# Fitting a nanobody to a bacterial DUF5659 protein

The target was a bacterial protein containing DUF5659, a domain of unknown function. The site was a largely helical surface bordered by loops, with a mix of hydrophobic, polar and charged side chains. Every structure and outcome here was computed, and no binding was measured.

Target sequence: MGATGISFFVFMNDYINIEIEYRVKDLYEASFLYASGINLLRLERDKANYYFIFSDRHQCEKLRDLYWSYNASINAKKLVDSIKSLKERLFSNER

Starting nanobody: EVQLVESGGGLVQAGGSLRLSCAASGFTVGDEDMYWYRQAPGKEREWVAAISSSGSTDYADSVKGRFTISRDNSKNTVYLQMNSLKPEDTAVYYCNVLARARSGKYQLYWGQGTQVTVSS

Predicted structure:
Amino acid sequence: MGATGISFFVFMNDYINIEIEYRVKDLYEASFLYASGINLLRLERDKANYYFIFSDRHQCEKLRDLYWSYNASINAKKLVDSIKSLKERLFSNER
Amino acid sequence: EVQLVESGGGLVQAGGSLRLSCAASGFTVGDEDMYWYRQAPGKEREWVAAISSSGSTDYADSVKGRFTISRDNSKNTVYLQMNSLKPEDTAVYYCNVLARARSGKYQLYWGQGTQVTVSS
Repeated sequence: MGATGISFFVFMNDYINIEIEYRVKDLYEASFLYASGINLLRLERDKANYYFIFSDRHQCEKLRDLYWSYNASINAKKLVDSIKSLKERLFSNER
Repeated sequence: EVQLVESGGGLVQAGGSLRLSCAASGFTVGDEDMYWYRQAPGKEREWVAAISSSGSTDYADSVKGRFTISRDNSKNTVYLQMNSLKPEDTAVYYCNVLARARSGKYQLYWGQGTQVTVSS
């Protein structure tokens, strides 16, 4: 599901468009999103790297900001399980 | 501590209506964006509707014109009014919120869900 037709109101931060996809390269940020319950839609390859594509761009951006500012929490086992799951996904897929 | 409790699900005939409630505690409804999702048997959980802290709303295409998200800040509750229900609306409905946990850090919270079954 691609992001098309976003209105100019996205710049005003008052508009939610939850259907837009979120792209992330970092395994541990992706694992945090996955552990938080956000749907992982697919992996995409860009040259030698894989990217994780999640739904719910608006929620992902808020979670990303909290993650990188050390302001997020998550159940430790959920996070470890998510890291294992995403690592398996990466190594099982095409490069 | 943040808690979300959905209610109002049940069995309804196609064409009928239901109103779901998401009662919140541990944070103030209206301060955070809030969302409804649903998960049908054998399917991935999908987004249904959202209401921003400013009151802006948005809906998945499959429910536009039939479902309405709203909130009552005095009752700390978010609602999903579901009209013209179809068998394909059968699912467990969840609300969620990104809110401050007891640790002082933010966490994405999900409710336990409420079952909606639409019969023909």

Residues are numbered sequentially along each chain, not by an antibody scheme. Substitutions always refer to the nanobody.

In the starting model, D33 in CDR1 formed a salt bridge with the target's K62. CDR3 lay across the target's L63 and L66 and reached its loop from Y70 to S73, while framework residues added hydrogen bonds. This design was the first lead, and each variant was built on the current lead and compared with it.

## The CDR1 and CDR3 contacts

Y35N/L108A underperformed the starting design in silico. Y35 had only grazed the target, but L108 had rested against the target's I38, Q59 and L63. The variant could not be placed reliably, perhaps because alanine is too short to cover that mostly hydrophobic patch.

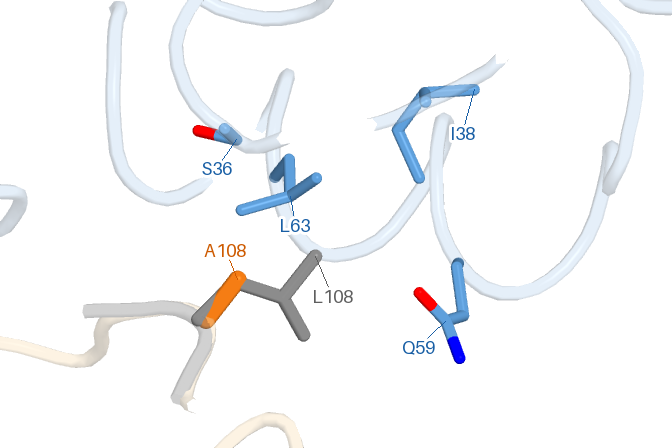
L108A overlaid on the earlier pose near the target's S36, I38, Q59 and L63, with the old side chain gray, the new one orange and target residues blue. Dashes in these pictures mark polar contacts in a single prediction; the text follows the consensus of the predictions, so the two can differ.

S54H/Q107I was predicted to bind worse, and its position on the target was uncertain. S54 in CDR2 had made no consistent contact, whereas Q107 had hydrogen-bonded to the target's S73. An isoleucine side chain cannot form such a bond, which may have contributed.

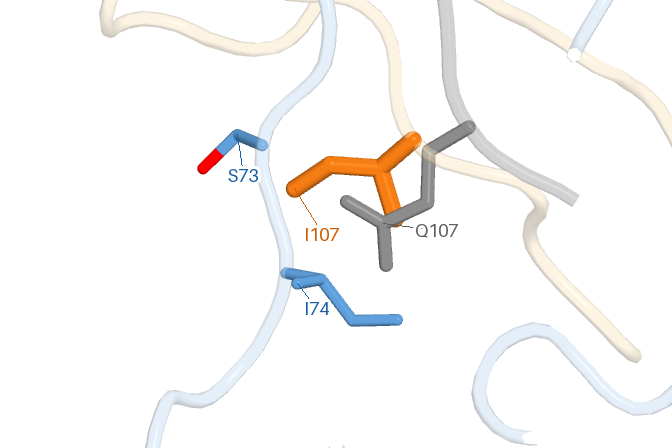
Q107I beside the target's S73 and I74.

## CDR2 and the helical face

With S52W/Y59L, the modelled interaction got much stronger. Neither original residue had touched the target consistently. W52 now lay against the target's D14, I18 and H58, while L59 merely brushed its Y15. The pose also shifted: the nanobody's Y35 gained packing and a hydrogen bond with the target's H58, and the nanobody's D58 met the target's Y15.

Tryptophan's broad ring can cover surface that serine cannot reach, making it the likelier contributor, although the pair was not separated. This variant became the current lead.

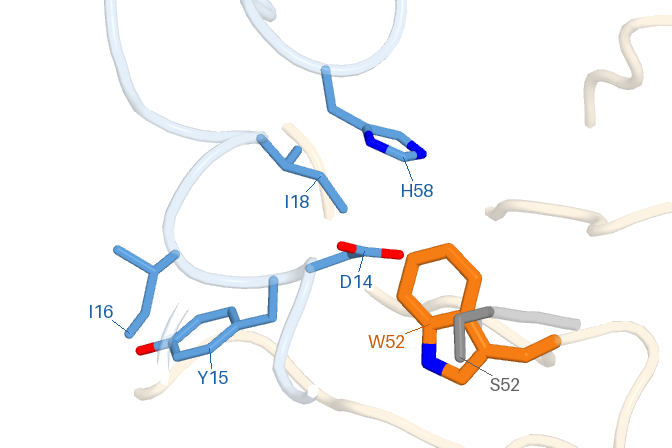
S52W among the target's D14, Y15, I16, I18 and H58.

Y35L/L108K was expected to be a far weaker binder than the current lead. Y35 had been touching the target's I18, H58 and Q59, and L108 its S36, I38 and L63. No dependable pose emerged. Leucine gave up the hydrogen bond to H58, and lysine probably brought an unwelcome charge to a hydrophobic patch.

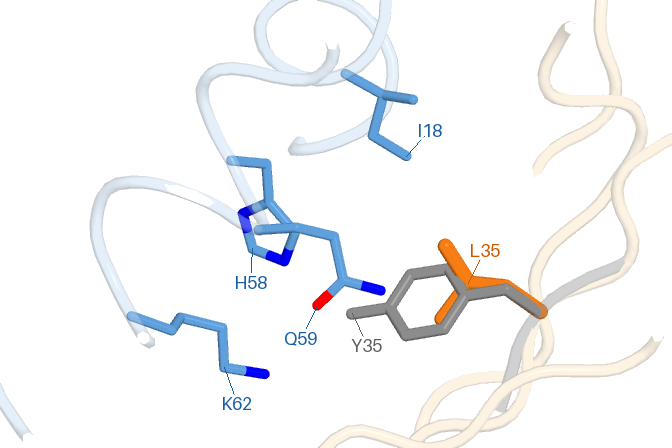
Y35L overlaid on the earlier pose, with the target's I18, H58, Q59 and K62.

D33S/W52Y underperformed by a wide margin in silico and could not be positioned with confidence. Serine lacked the charge that had paired D33 with the target's K62, and tyrosine offered a smaller ring to its D14, I18 and H58. Either change could have been responsible.

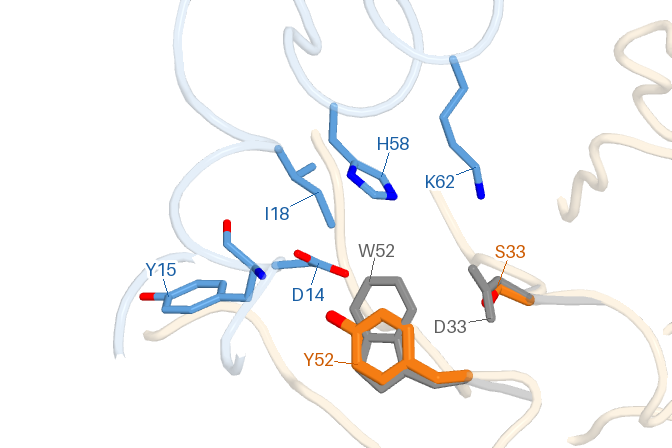
W52Y and D33S overlaid on the earlier pose, near the target's D14, I18, H58 and K62.

## Positions 35 and 52 and their CDR3 partners

For Y35F/L108F, the modelled interaction got much weaker, leaving the pose unresolved. Phenylalanine kept the ring at 35 but lacked the hydroxyl for hydrogen bonding to the target's H58. At 108 it was hydrophobic like leucine, but possibly too bulky to fit beside the target's I38 and L63.

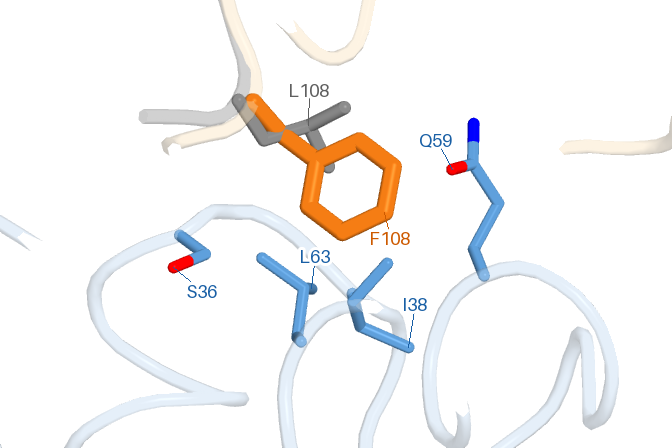
L108F overlaid on the earlier pose, with the target's S36, I38, Q59 and L63.

Y35M/Y106G outperformed the current lead in silico and replaced it. M35 stayed against the target's H58 and Q59, giving up the hydrogen bond and the contact with I18. G106 lost tyrosine's contact with the target's L66 but kept the backbone hydrogen bonds to its N71 and S73. Elsewhere, the nanobody's L98 gained the target's L63, while its E44 and K105 lost contact with the target's L41 and A72, respectively.

These contacts do not readily explain the gain. They do suggest that the hydrogen bond to H58 was dispensable, and that position 106 contributed mainly through its backbone.

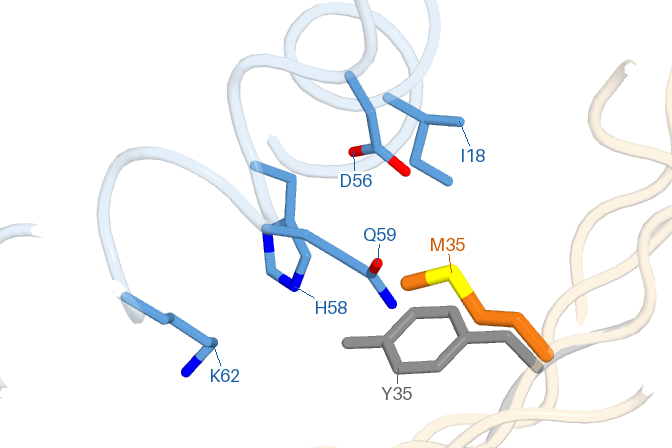
Y35M near the target's I18, D56, H58, Q59 and K62.

W52R/N96S was predicted to bind much worse and gave no trustworthy pose. Arginine might have paired with the target's D14, but it was probably a poor replacement for a ring that also covered I18 and H58. Serine at 96 may also have been too short to keep asparagine's hydrogen bond to the target's Q59.

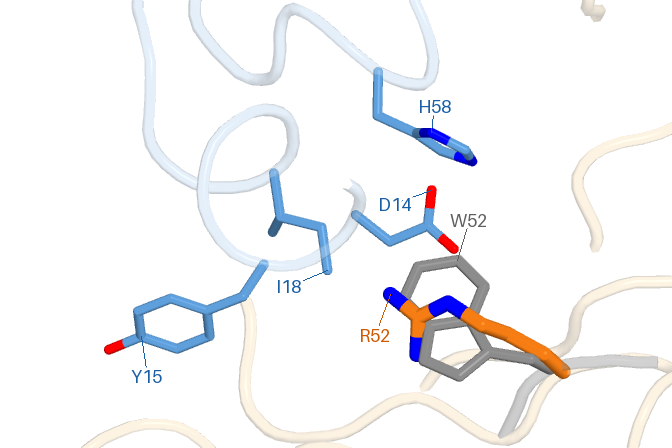
W52R overlaid on the earlier pose, with the target's D14, Y15, I18 and H58.

## CDR3 along the K62 to L66 stretch

G106A/L108F fell far behind the current lead in silico, with no reliable placement. Alanine could in principle keep the backbone bonds to the target's N71 and S73, as tyrosine had. Suspicion therefore leaned toward F108, which again replaced the leucine lying against the target's I38 and L63.

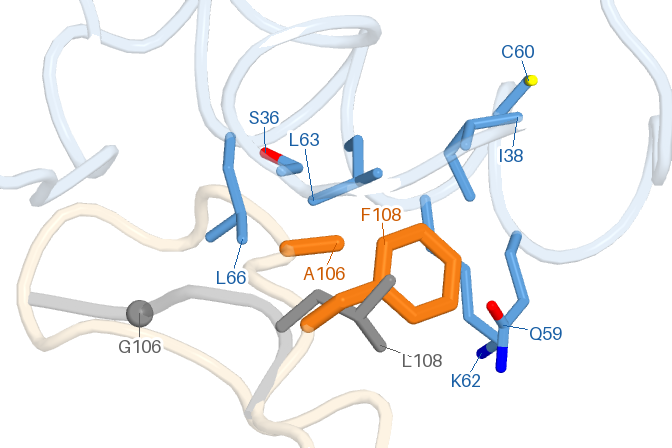
L108F and G106A overlaid on the earlier pose, near the target's I38, Q59, L63 and L66.

L98Y/R100H was expected to be a much weaker binder. L98 had nestled against the target's K62, L63 and L66, while R100 had only skimmed its L66 and N71. The variant's pose was uncertain, and a large, rigid ring at 98 may have crowded the helix.

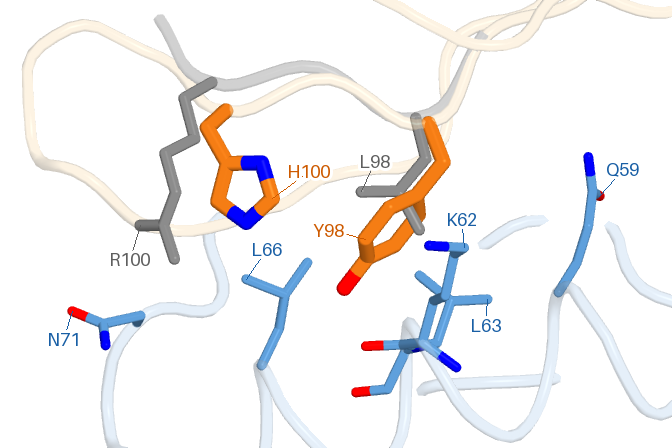
L98Y and R100H overlaid on the earlier pose, with the target's Q59, K62, L63, L66 and N71.

## The CDR2 patch and CDR3 packing

W52S/L59Y, which restored the starting CDR2, weakened the modelled interaction. S52 hydrogen-bonded to the target's D14 but lost tryptophan's packing there and against I18 and H58. Neither leucine nor tyrosine at the nanobody's position 59 made steady contact, so the comparison suggested that the ring at 52 was worth more than the new hydrogen bond.

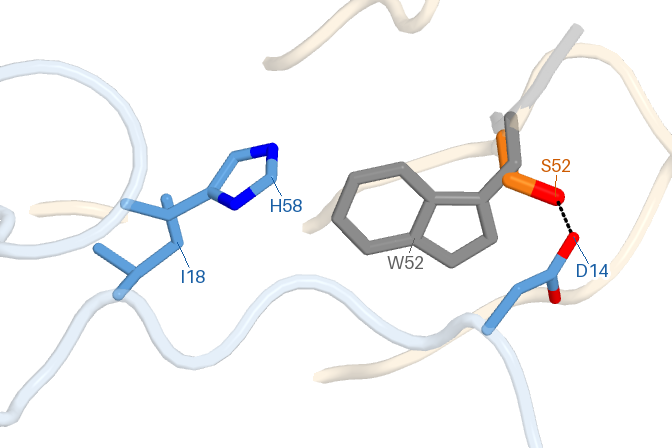
W52S beside the target's D14, I18 and H58.

L98I/R100Y was predicted to bind better and became the current lead. I98 kept the target's K62 and L63 and traded L66 for Q59. Y100 settled against L66, which arginine had hardly reached, while the nanobody's Q107 lost some packing with the target's S73. The pair seemed to divide the helix between them, with an aromatic ring giving L66 a suitably hydrophobic partner.

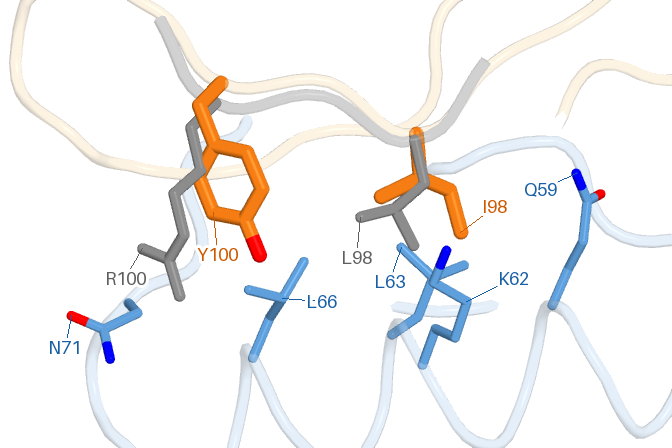
L98I and R100Y along the target's Q59, K62, L63, L66 and N71.

## The loop backbone and the charged contacts

G106H/L108R underperformed heavily in silico and could not be placed with any certainty. G106 had bonded to the backbone of the target's N71 and S73, and L108 had covered its S36, I38 and L63. As with lysine, a charge at 108 seemed ill suited to that patch, though histidine may have shared the blame.

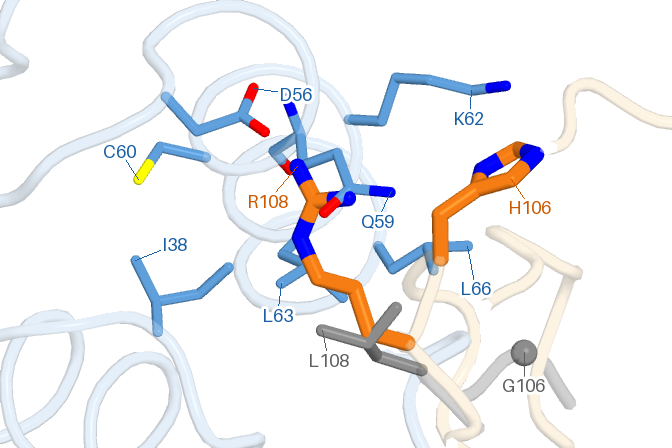
L108R and G106H overlaid on the earlier pose, near the target's I38, Q59, L63 and L66.

With L59K/G106N, the modelled interaction became far weaker and the pose was left in doubt. The nanobody's L59 had made no steady contact, and G106 had bonded to the target's N71 and S73 through backbone atoms that asparagine also has. The earlier contacts offered no clear explanation.

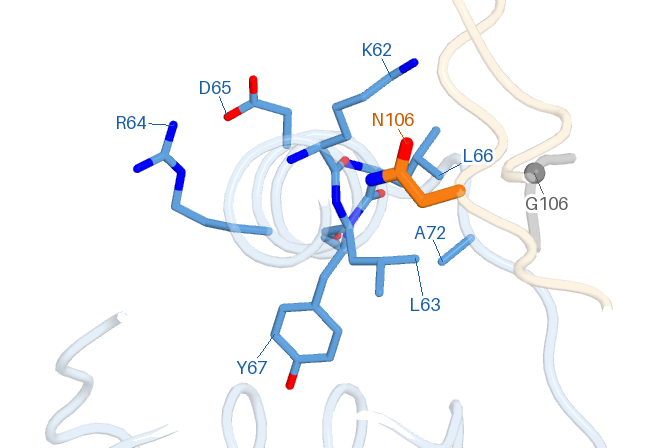
G106N overlaid on the earlier pose, near the target's K62, L63, L66, Y67 and A72.

D58K/L108A was expected to be a far weaker binder, and no convincing pose was found. Lysine reversed the charge of a residue that had leaned on the target's Y15. Alanine again removed most of the side chain facing the target's I38 and L63, a plausible cost in both variants that carried it.

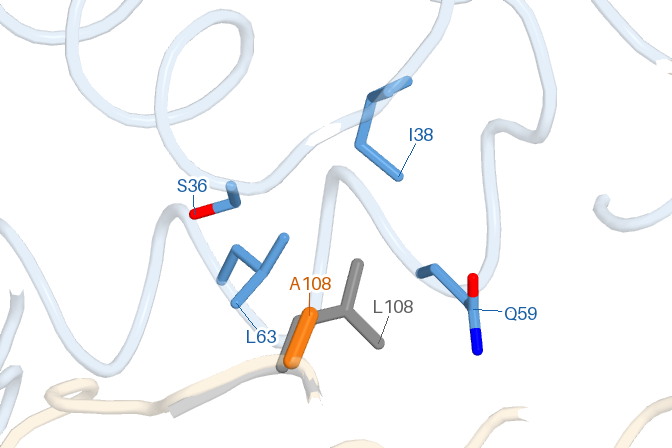
L108A overlaid on the earlier pose, with the target's S36, I38, Q59 and L63.

D33R/Y100R was predicted to bind much worse, without a dependable placement. It swapped the ring against the target's L66 for arginine, and put a positive charge where D33 had paired with the target's K62. Earlier leads had tolerated R100, so repulsion at 33 was the likelier main cause.

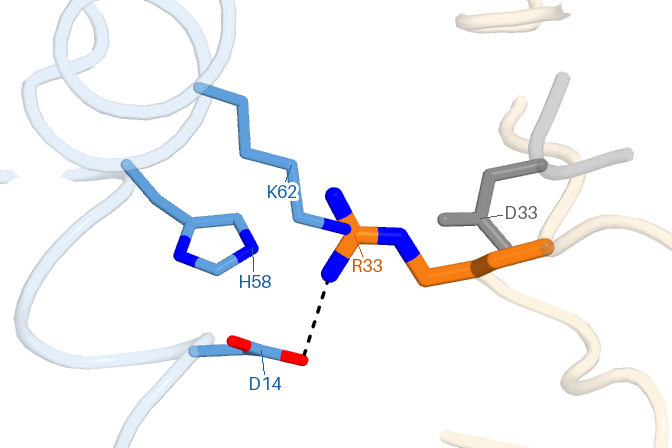
D33R near the target's D14, H58 and K62.

D33E/G106L also underperformed greatly in silico, and its pose was unresolved. Glutamate kept the negative charge, but its extra length may have misaligned the salt bridge to the target's K62. Leucine might instead have disturbed the backbone pairing with the target's N71 and S73, though bulk alone would not explain it, since tyrosine had once fitted there.

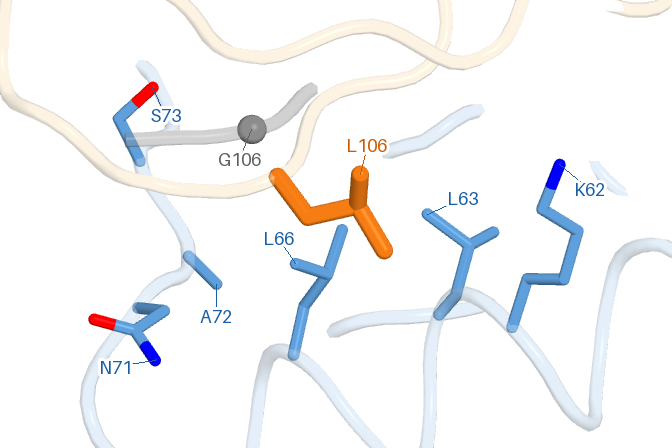
G106L overlaid on the earlier pose, with the target's L66, N71, A72 and S73.

## What the target wants from a binder

The best design overall carried Y35M/S52W/Y59L/L98I/R100Y/Y106G. It had a confidently modelled interface and was predicted to bind far better than the starting nanobody.

Final nanobody: EVQLVESGGGLVQAGGSLRLSCAASGFTVGDEDMMWYRQAPGKEREWVAAIWSSGSTDLADSVKGRFTISRDNSKNTVYLQMNSLKPEDTAVYYCNVIAYARSGKGQLYWGQGTQVTVSS

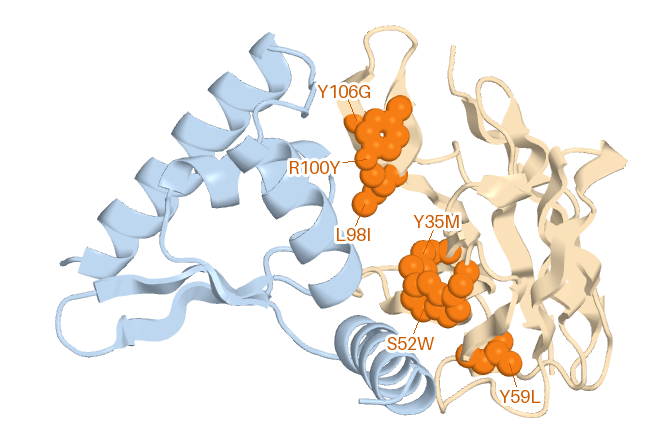
The whole final complex, with the target pale blue, the nanobody pale orange and side chains that differ from the start as orange spheres.

The predictions favored broad, well-fitted packing. That meant tryptophan at 52 over the target's D14, I18 and H58, isoleucine at 98 against its Q59, K62 and L63, tyrosine at 100 on its L66, and leucine at 108 against its I38 and L63. Methionine at 35 and glycine at 106 were favored as a pair.

They also favored keeping the polar anchors: D33 with the target's K62, N96 with its Q59, Q107 with its S73, and the backbone of 106 with its N71 and S73. The framework's Y37, R45 and W110 supplied further hydrogen bonds. One possible weak spot went untested, as the nanobody's D61 sat near the target's like-charged E19.

The predictions argued against shrinking, enlarging or charging position 108, replacing D33 or W52, and putting a ring at 98. Alanine, histidine, asparagine and leucine at 106 also appeared only in weaker-ranked variants. Because every substitution came with a partner, these preferences are inferences from pairs, and each could depend on its neighbours.